Interviewer: An alanine on a target loop sits against the nanobody's framework. The target is single-stranded DNA-binding protein from Actinomycetes: MSAPTNEGTTPSSQETVEAVNDVRLVGRLAAPAESRELPSGDTLVAFRVVVDRPPGQQQRQRVDALECVVWSGRVKRSVRTWREGDVVEVSGSIRRRFFRTAVGTGSRVEVEVRSGRVLRRARSG

The starting nanobody is: QLQLVESGGGLVQAGGSMRLSCAASRNIINFNMGWHRQAPGKQRELVAKIVKGSTDYADSVKGRFTISRDNTKNTVYLQMNSLKVEDTAVYYCAAASIFTVKDYWGQGTQVTVSS

This is the structural model for those sequences.
Amino acid sequence: MSAPTNEGTTPSSQETVEAVNDVRLVGRLAAPAESRELPSGDTLVAFRVVVDRPPGQQQRQRVDALECVVWSGRVKRSVRTWREGDVVEVSGSIRRRFFRTAVGTGSRVEVEVRSGRVLRRARSG
Amino acid sequence: QLQLVESGGGLVQAGGSMRLSCAASRNIINFNMGWHRQAPGKQRELVAKIVKGSTDYADSVKGRFTISRDNTKNTVYLQMNSLKVEDTAVYYCAAASIFTVKDYWGQGTQVTVSS
């Protein structure tokens, strides 16, 4: 029986994988959420969640400011009430969204939020 | 957060050449870069772009205009040859971050081609 010539322990011949794309973030709201109107006339709500990096993964940065978007009307209404510094929990999926830019089509990765809640209100303001 | 300043515009006779420069306030390695122009009474149009080392041009300027970038100098150039009166416009440098896709614009430089 000859050994496979693949790299390391990765199976090389067949792969059947049920897709999983689940993200859960807990962090602080960086700024009040912003509504954005798309060329289609649809609206979305966008915000950033600041999440601390684990110990040992803090090369040059100690936090990540992660881009989140909301399409669902119910979740939009909730997110619009969130204030800067609120500790929030969001769940959703990572998506690559494409945009027209001044120099052609670009893209970025965002968390598309299915649900979210405030865990603790900020006291400032 | 990224400032773009164009230079090199002015008056030139038809058939002449001109080189525009766009100086960026910081490193541009992670930006797609381009040039737009707006002629009087017309909408702004993209005339040249450079994306991942690939260049592209509007049909009206192909073979006459050349975009280039020098990342070590944080500068983008537009070499304009065989200029026509129709090339008269304000020329704007534009950038888009490859990560955030946010657009940045210069304030423009006037190019006037006289017959």

What holds that alanine?

Designer: Target A102 packs against binder D103 and W105, and its backbone hydrogen-bonds to binder H36 and D103. Numbering is sequential along each chain, not by an antibody scheme. All structures and binding outcomes here are computed predictions, not measurements.

Interviewer: The first step edits the binder: G to A at position 34, A to M at 96 and D to G at 103. Is this predicted to bind better?

Designer: No, far worse, with no reliable pose. Originally, CDR1's G34 grazes target V103, while CDR3's A96 and D103 rest on target T101. Crowding or losing the aspartate's hydrogen bond could be responsible.

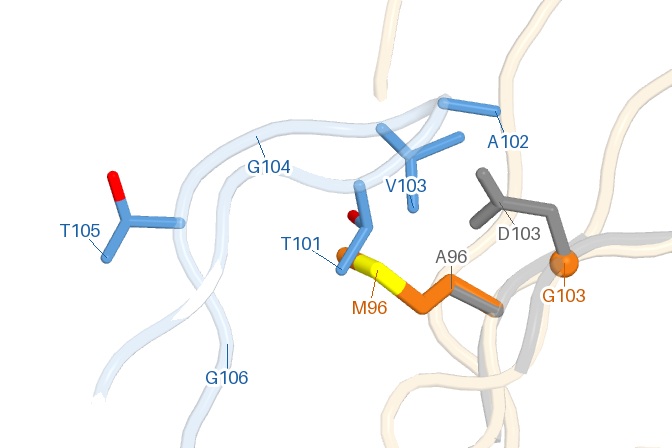
A to M at 96 and D to G at 103, overlaid on the earlier pose near target T101 and A102, with old side chains gray, new orange and target blue. In every panel, a dashed line is a polar contact in that particular model; only those that persist from model to model count as bonds in the text.

Interviewer: In CDR2, do V to I at position 51, K to S at 52 and S to I at 54 help or hurt?

Designer: They are predicted to hurt, and placement becomes uncertain. Only V51 reaches the target beforehand, brushing its V103, so the contacts explain little.

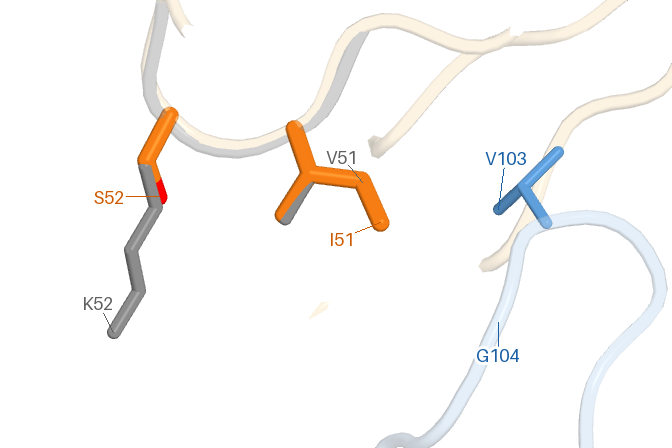
V to I at 51 and K to S at 52, overlaid near target V103 and G104.

Interviewer: Would I to D at position 98, in CDR3, mature affinity?

Designer: No, predicted affinity erodes, and no dependable pose emerges. The isoleucine only skims target S107, leaving the cause unclear.

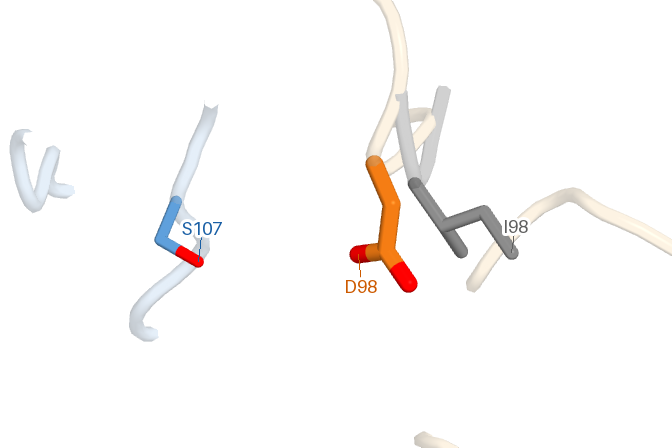
I to D at 98, overlaid near target S107.

Interviewer: Evaluate A to D at position 94, at CDR3's base.

Designer: Computed affinity drops sharply, without a settled pose. The alanine lies just within reach of target A102 and V103, nonpolar neighbors that probably tolerate a charge poorly.

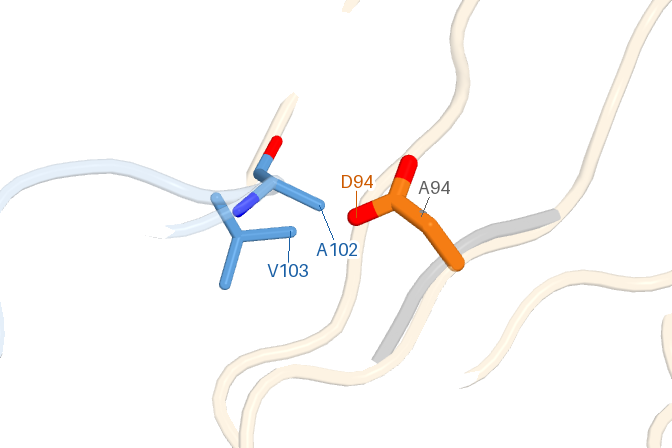
A to D at 94, overlaid near target A102 and V103.

Interviewer: Does S to D at position 97, in CDR3, improve complementarity?

Designer: No, predicted binding is essentially unchanged. Neither residue keeps a contact with the target. The starting nanobody remains the best design so far.

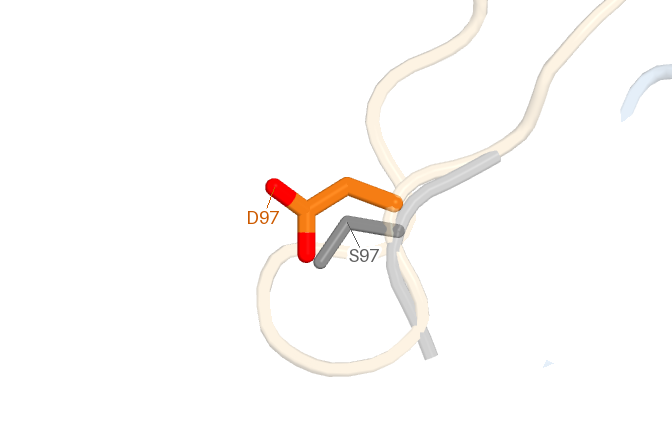
S to D at 97, with no target residue close enough to draw.

Interviewer: Does S to D at position 97 strengthen binding alongside V to G at 101 and K to R at 102?

Designer: Yes, modelled binding strengthens, making this the best design so far. Binder V101's packing against target F99, T101 and G106 gives way to glancing contacts, and R102 brushes target P39. The pose shifts: the binder's own F99 now lies against target R36 and R108, its backbone hydrogen-bonding to target R97. Glycine may let CDR3 resettle, though this step cannot apportion credit.

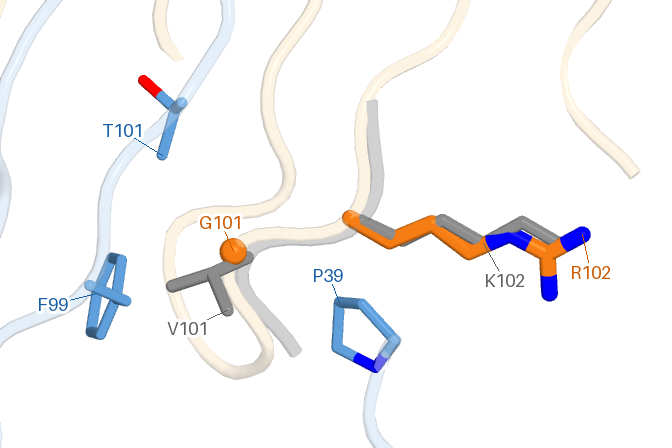
V to G at 101 and K to R at 102, in the new pose near target P39, F99 and T101.

Interviewer: Is D to E at position 103 predicted to make a better binder?

Designer: No, a much worse one, lacking a trustworthy pose. Glutamate keeps the charge, so the aspartate's fit against target T101 and bond to the A102 backbone probably depend on its length.

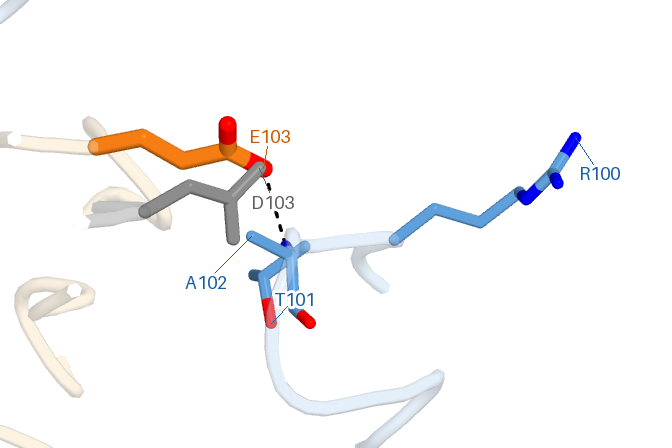
D to E at 103, near target R100, T101 and A102.

Interviewer: Does G to T at position 53 help or hurt?

Designer: Neither, by prediction. This CDR2 position has no lasting target contact either way, and glycine stays.

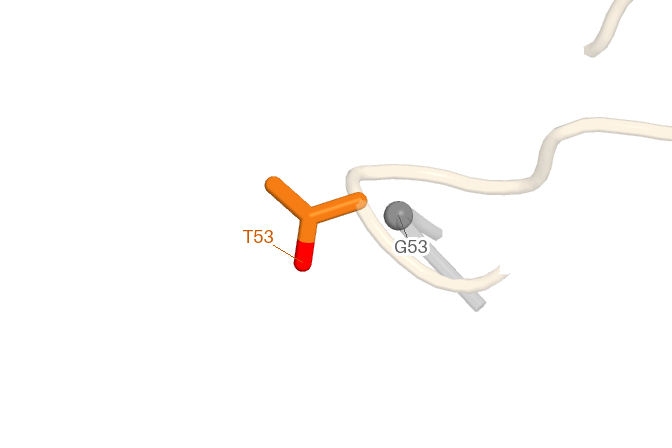
G to T at 53, with no target residue close enough to draw.

Interviewer: Would G to D at position 34, K to Y at 49 and A to Y at 96 mature affinity?

Designer: No, expected affinity erodes severely, and the pose is unresolved. G34 and CDR2's K49 originally meet target V103, and A96 meets target T101. Added rings and an acid may not fit around that loop.

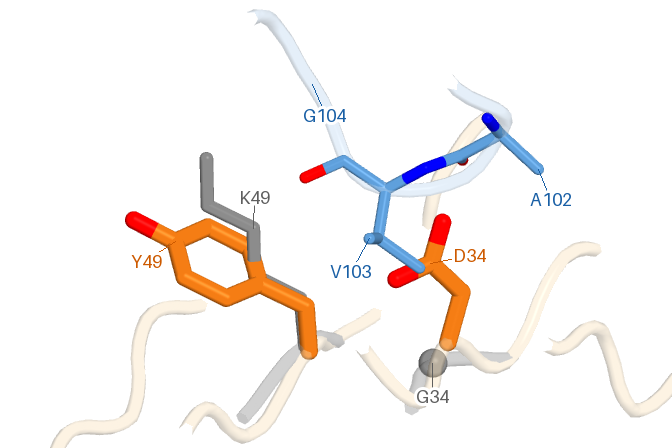
K to Y at 49 and G to D at 34, overlaid near target A102 and V103.

Interviewer: How does G to Q at position 101 affect affinity?

Designer: Predicted affinity decreases. Glutamine packs against target F99, G106 and S107 and hydrogen-bonds to the S107 backbone. But the pose shifts, and binder F99 loses target R36, R97 and R108. This suggests glycine's value lies in letting its neighbor engage.

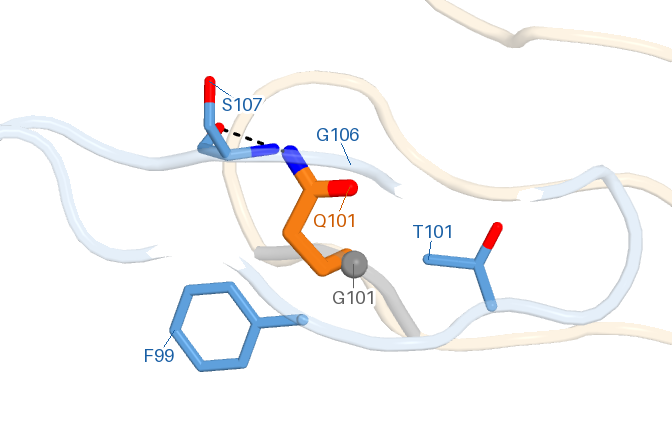
G to Q at 101, in the new pose near target F99, G106 and S107.

Interviewer: Does A to V at position 94 improve complementarity?

Designer: Yes, computed binding improves, and the edit is kept. Valine packs against target A102, which alanine only grazes, plausibly filling a small nonpolar gap. Binder H36 also gains packing there, and K49 hydrogen-bonds to target V103's backbone.

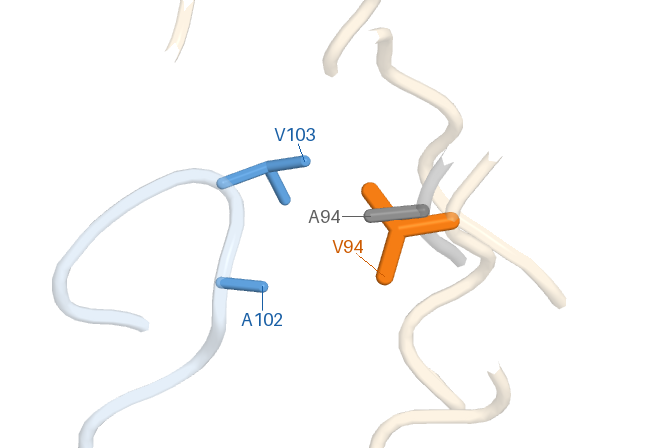
A to V at 94, near target A102 and V103.

Interviewer: Does D to F at position 103 strengthen binding?

Designer: No, predicted binding is far weaker, with no credible placement. A phenyl ring cannot supply the hydrogen bond to target A102 and, like glutamate, may be too large.

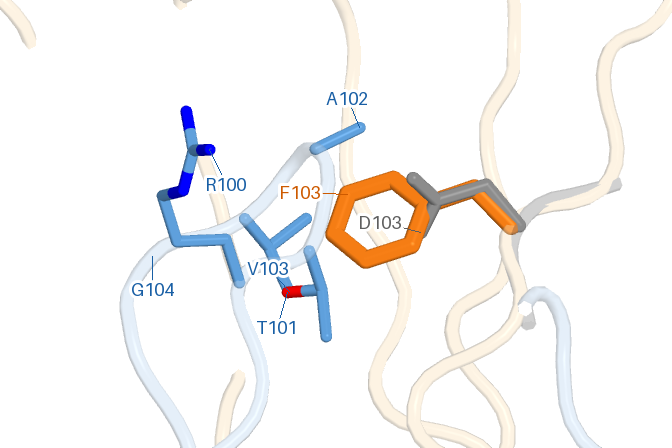
D to F at 103, overlaid near target T101 and A102.

Interviewer: Is A to R at position 96 predicted to give the better binder?

Designer: No, a far worse one, of uncertain pose. Alanine sits against target T101, where a long, charged side chain probably lacks room.

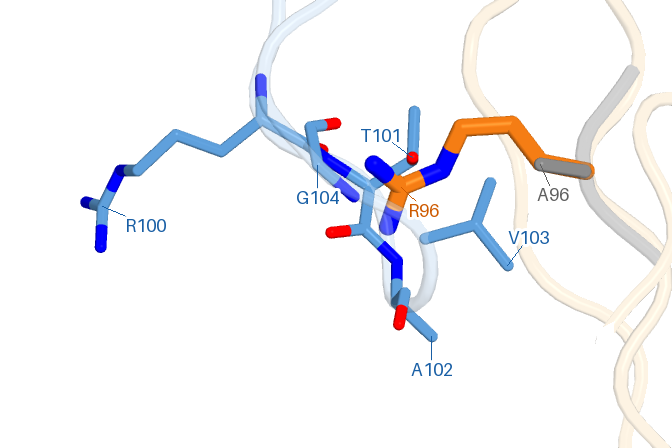
A to R at 96, overlaid near target T101 and A102.

Interviewer: Do G to R at position 34, D to Y at 97 and F to I at 99 help or hurt?

Designer: They hurt greatly in the prediction, leaving no firm pose. Beforehand, G34 and D97 only brush target V103 and F99 respectively, while binder F99 lies against target R36 and R108. Losing that ring is one possible cause, added bulk another.

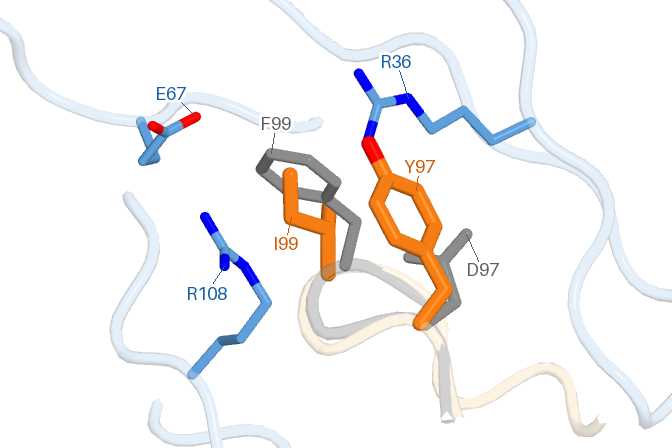
F to I at 99 and D to Y at 97, overlaid near target R36, E67 and R108.

Interviewer: Would I to D at position 98 mature affinity in the best design so far?

Designer: Yes, predicted affinity rises, and the edit carries forward. Light contact with target F99 and R108 becomes a hydrogen bond from D98's backbone to R108, and binder F99 gains target L44 and A46. The same edit hurts the starting design, so its benefit probably depends on the shifted pose.

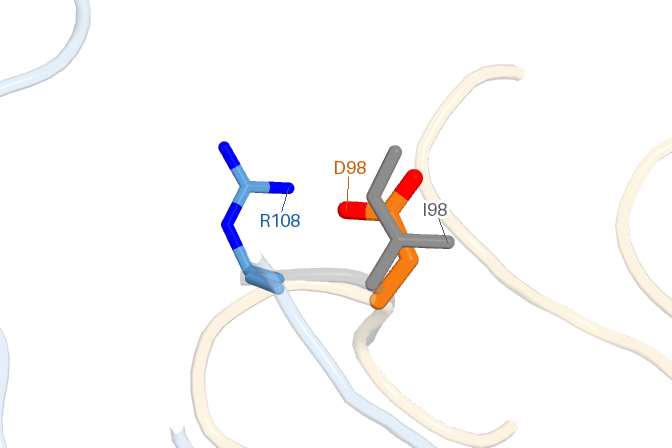
I to D at 98, near target R108.

Interviewer: Evaluate G to V at position 34, A to S at 96 and F to D at 99.

Designer: Modelled affinity falls steeply, with no reliable pose. Binder F99 had nestled among target R36, L44, A46, V69 and R108. Despite the arginines, that partly hydrophobic pocket may suit aspartate poorly, though the edits beside target V103 and T101 could also matter.

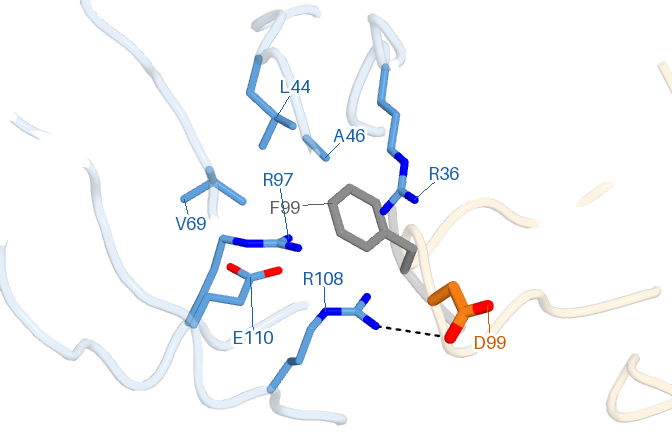
F to D at 99, near target R36, L44, A46, V69 and R108.

Interviewer: Does G to Y at position 101 improve complementarity?

Designer: No, predicted binding worsens greatly. Unlike glycine, tyrosine packs against target R36, L38, L44, R97 and F99, hydrogen-bonding to R97 and E110. However, binder F99 loses target L44 and its bond to R97, and binder T100 loses target L38. As with glutamine, new contacts seem to displace more useful ones.

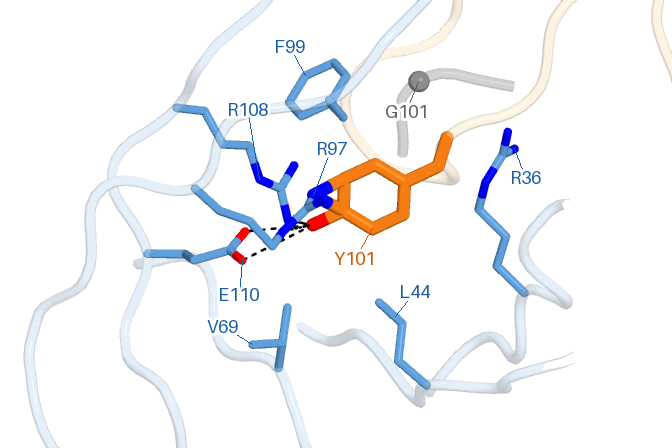
G to Y at 101, in the new pose near target R36, L44, R97 and E110.

Interviewer: Do G to A at position 34, F to Y at 99 and G to P at 101 strengthen binding?

Designer: No, computed binding is much weaker, and placement is unclear. A hydroxyl might disturb the pocket around target L44, proline might constrain CDR3, or alanine might crowd target V103. These effects cannot be separated.

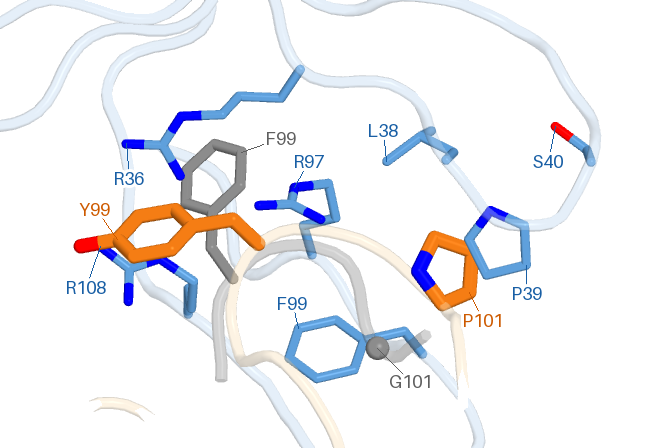
F to Y at 99 and G to P at 101, overlaid near target R36, P39 and R108.

Interviewer: Which design is best overall?

Designer: The one combining A to V at position 94, S to D at 97, I to D at 98, V to G at 101 and K to R at 102. It is predicted to bind far better than the start, with a confidently modelled interface: QLQLVESGGGLVQAGGSMRLSCAASRNIINFNMGWHRQAPGKQRELVAKIVKGSTDYADSVKGRFTISRDNTKNTVYLQMNSLKVEDTAVYYCVAADDFTGRDYWGQGTQVTVSS

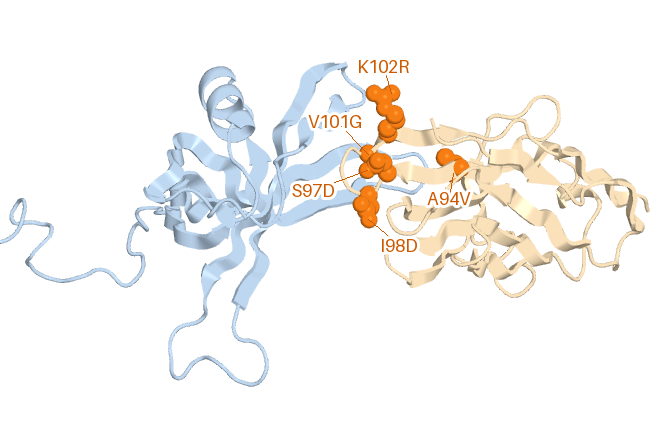
The final complex, with target pale blue, binder pale orange and side chains differing from the start as orange spheres.

Interviewer: What does this target want from a binder?

Designer: The predictions favor a close fit around target T101, A102 and V103: small A96, nonpolar V94 and aromatic W105 for packing, with H36, K49 and D103 hydrogen-bonding to the target backbone. They also favor binder F99 in the pocket of arginines and hydrophobic residues, with glycine at 101 apparently letting it settle. Alongside, binder D98's backbone bonds to target R108, while T100 and R102 engage target L38.

They disfavor charge at binder position 94, bulk at 96 or 101, and replacing D103. Replacing G34 or F99 also looks risky, although those edits only appear in combination with others.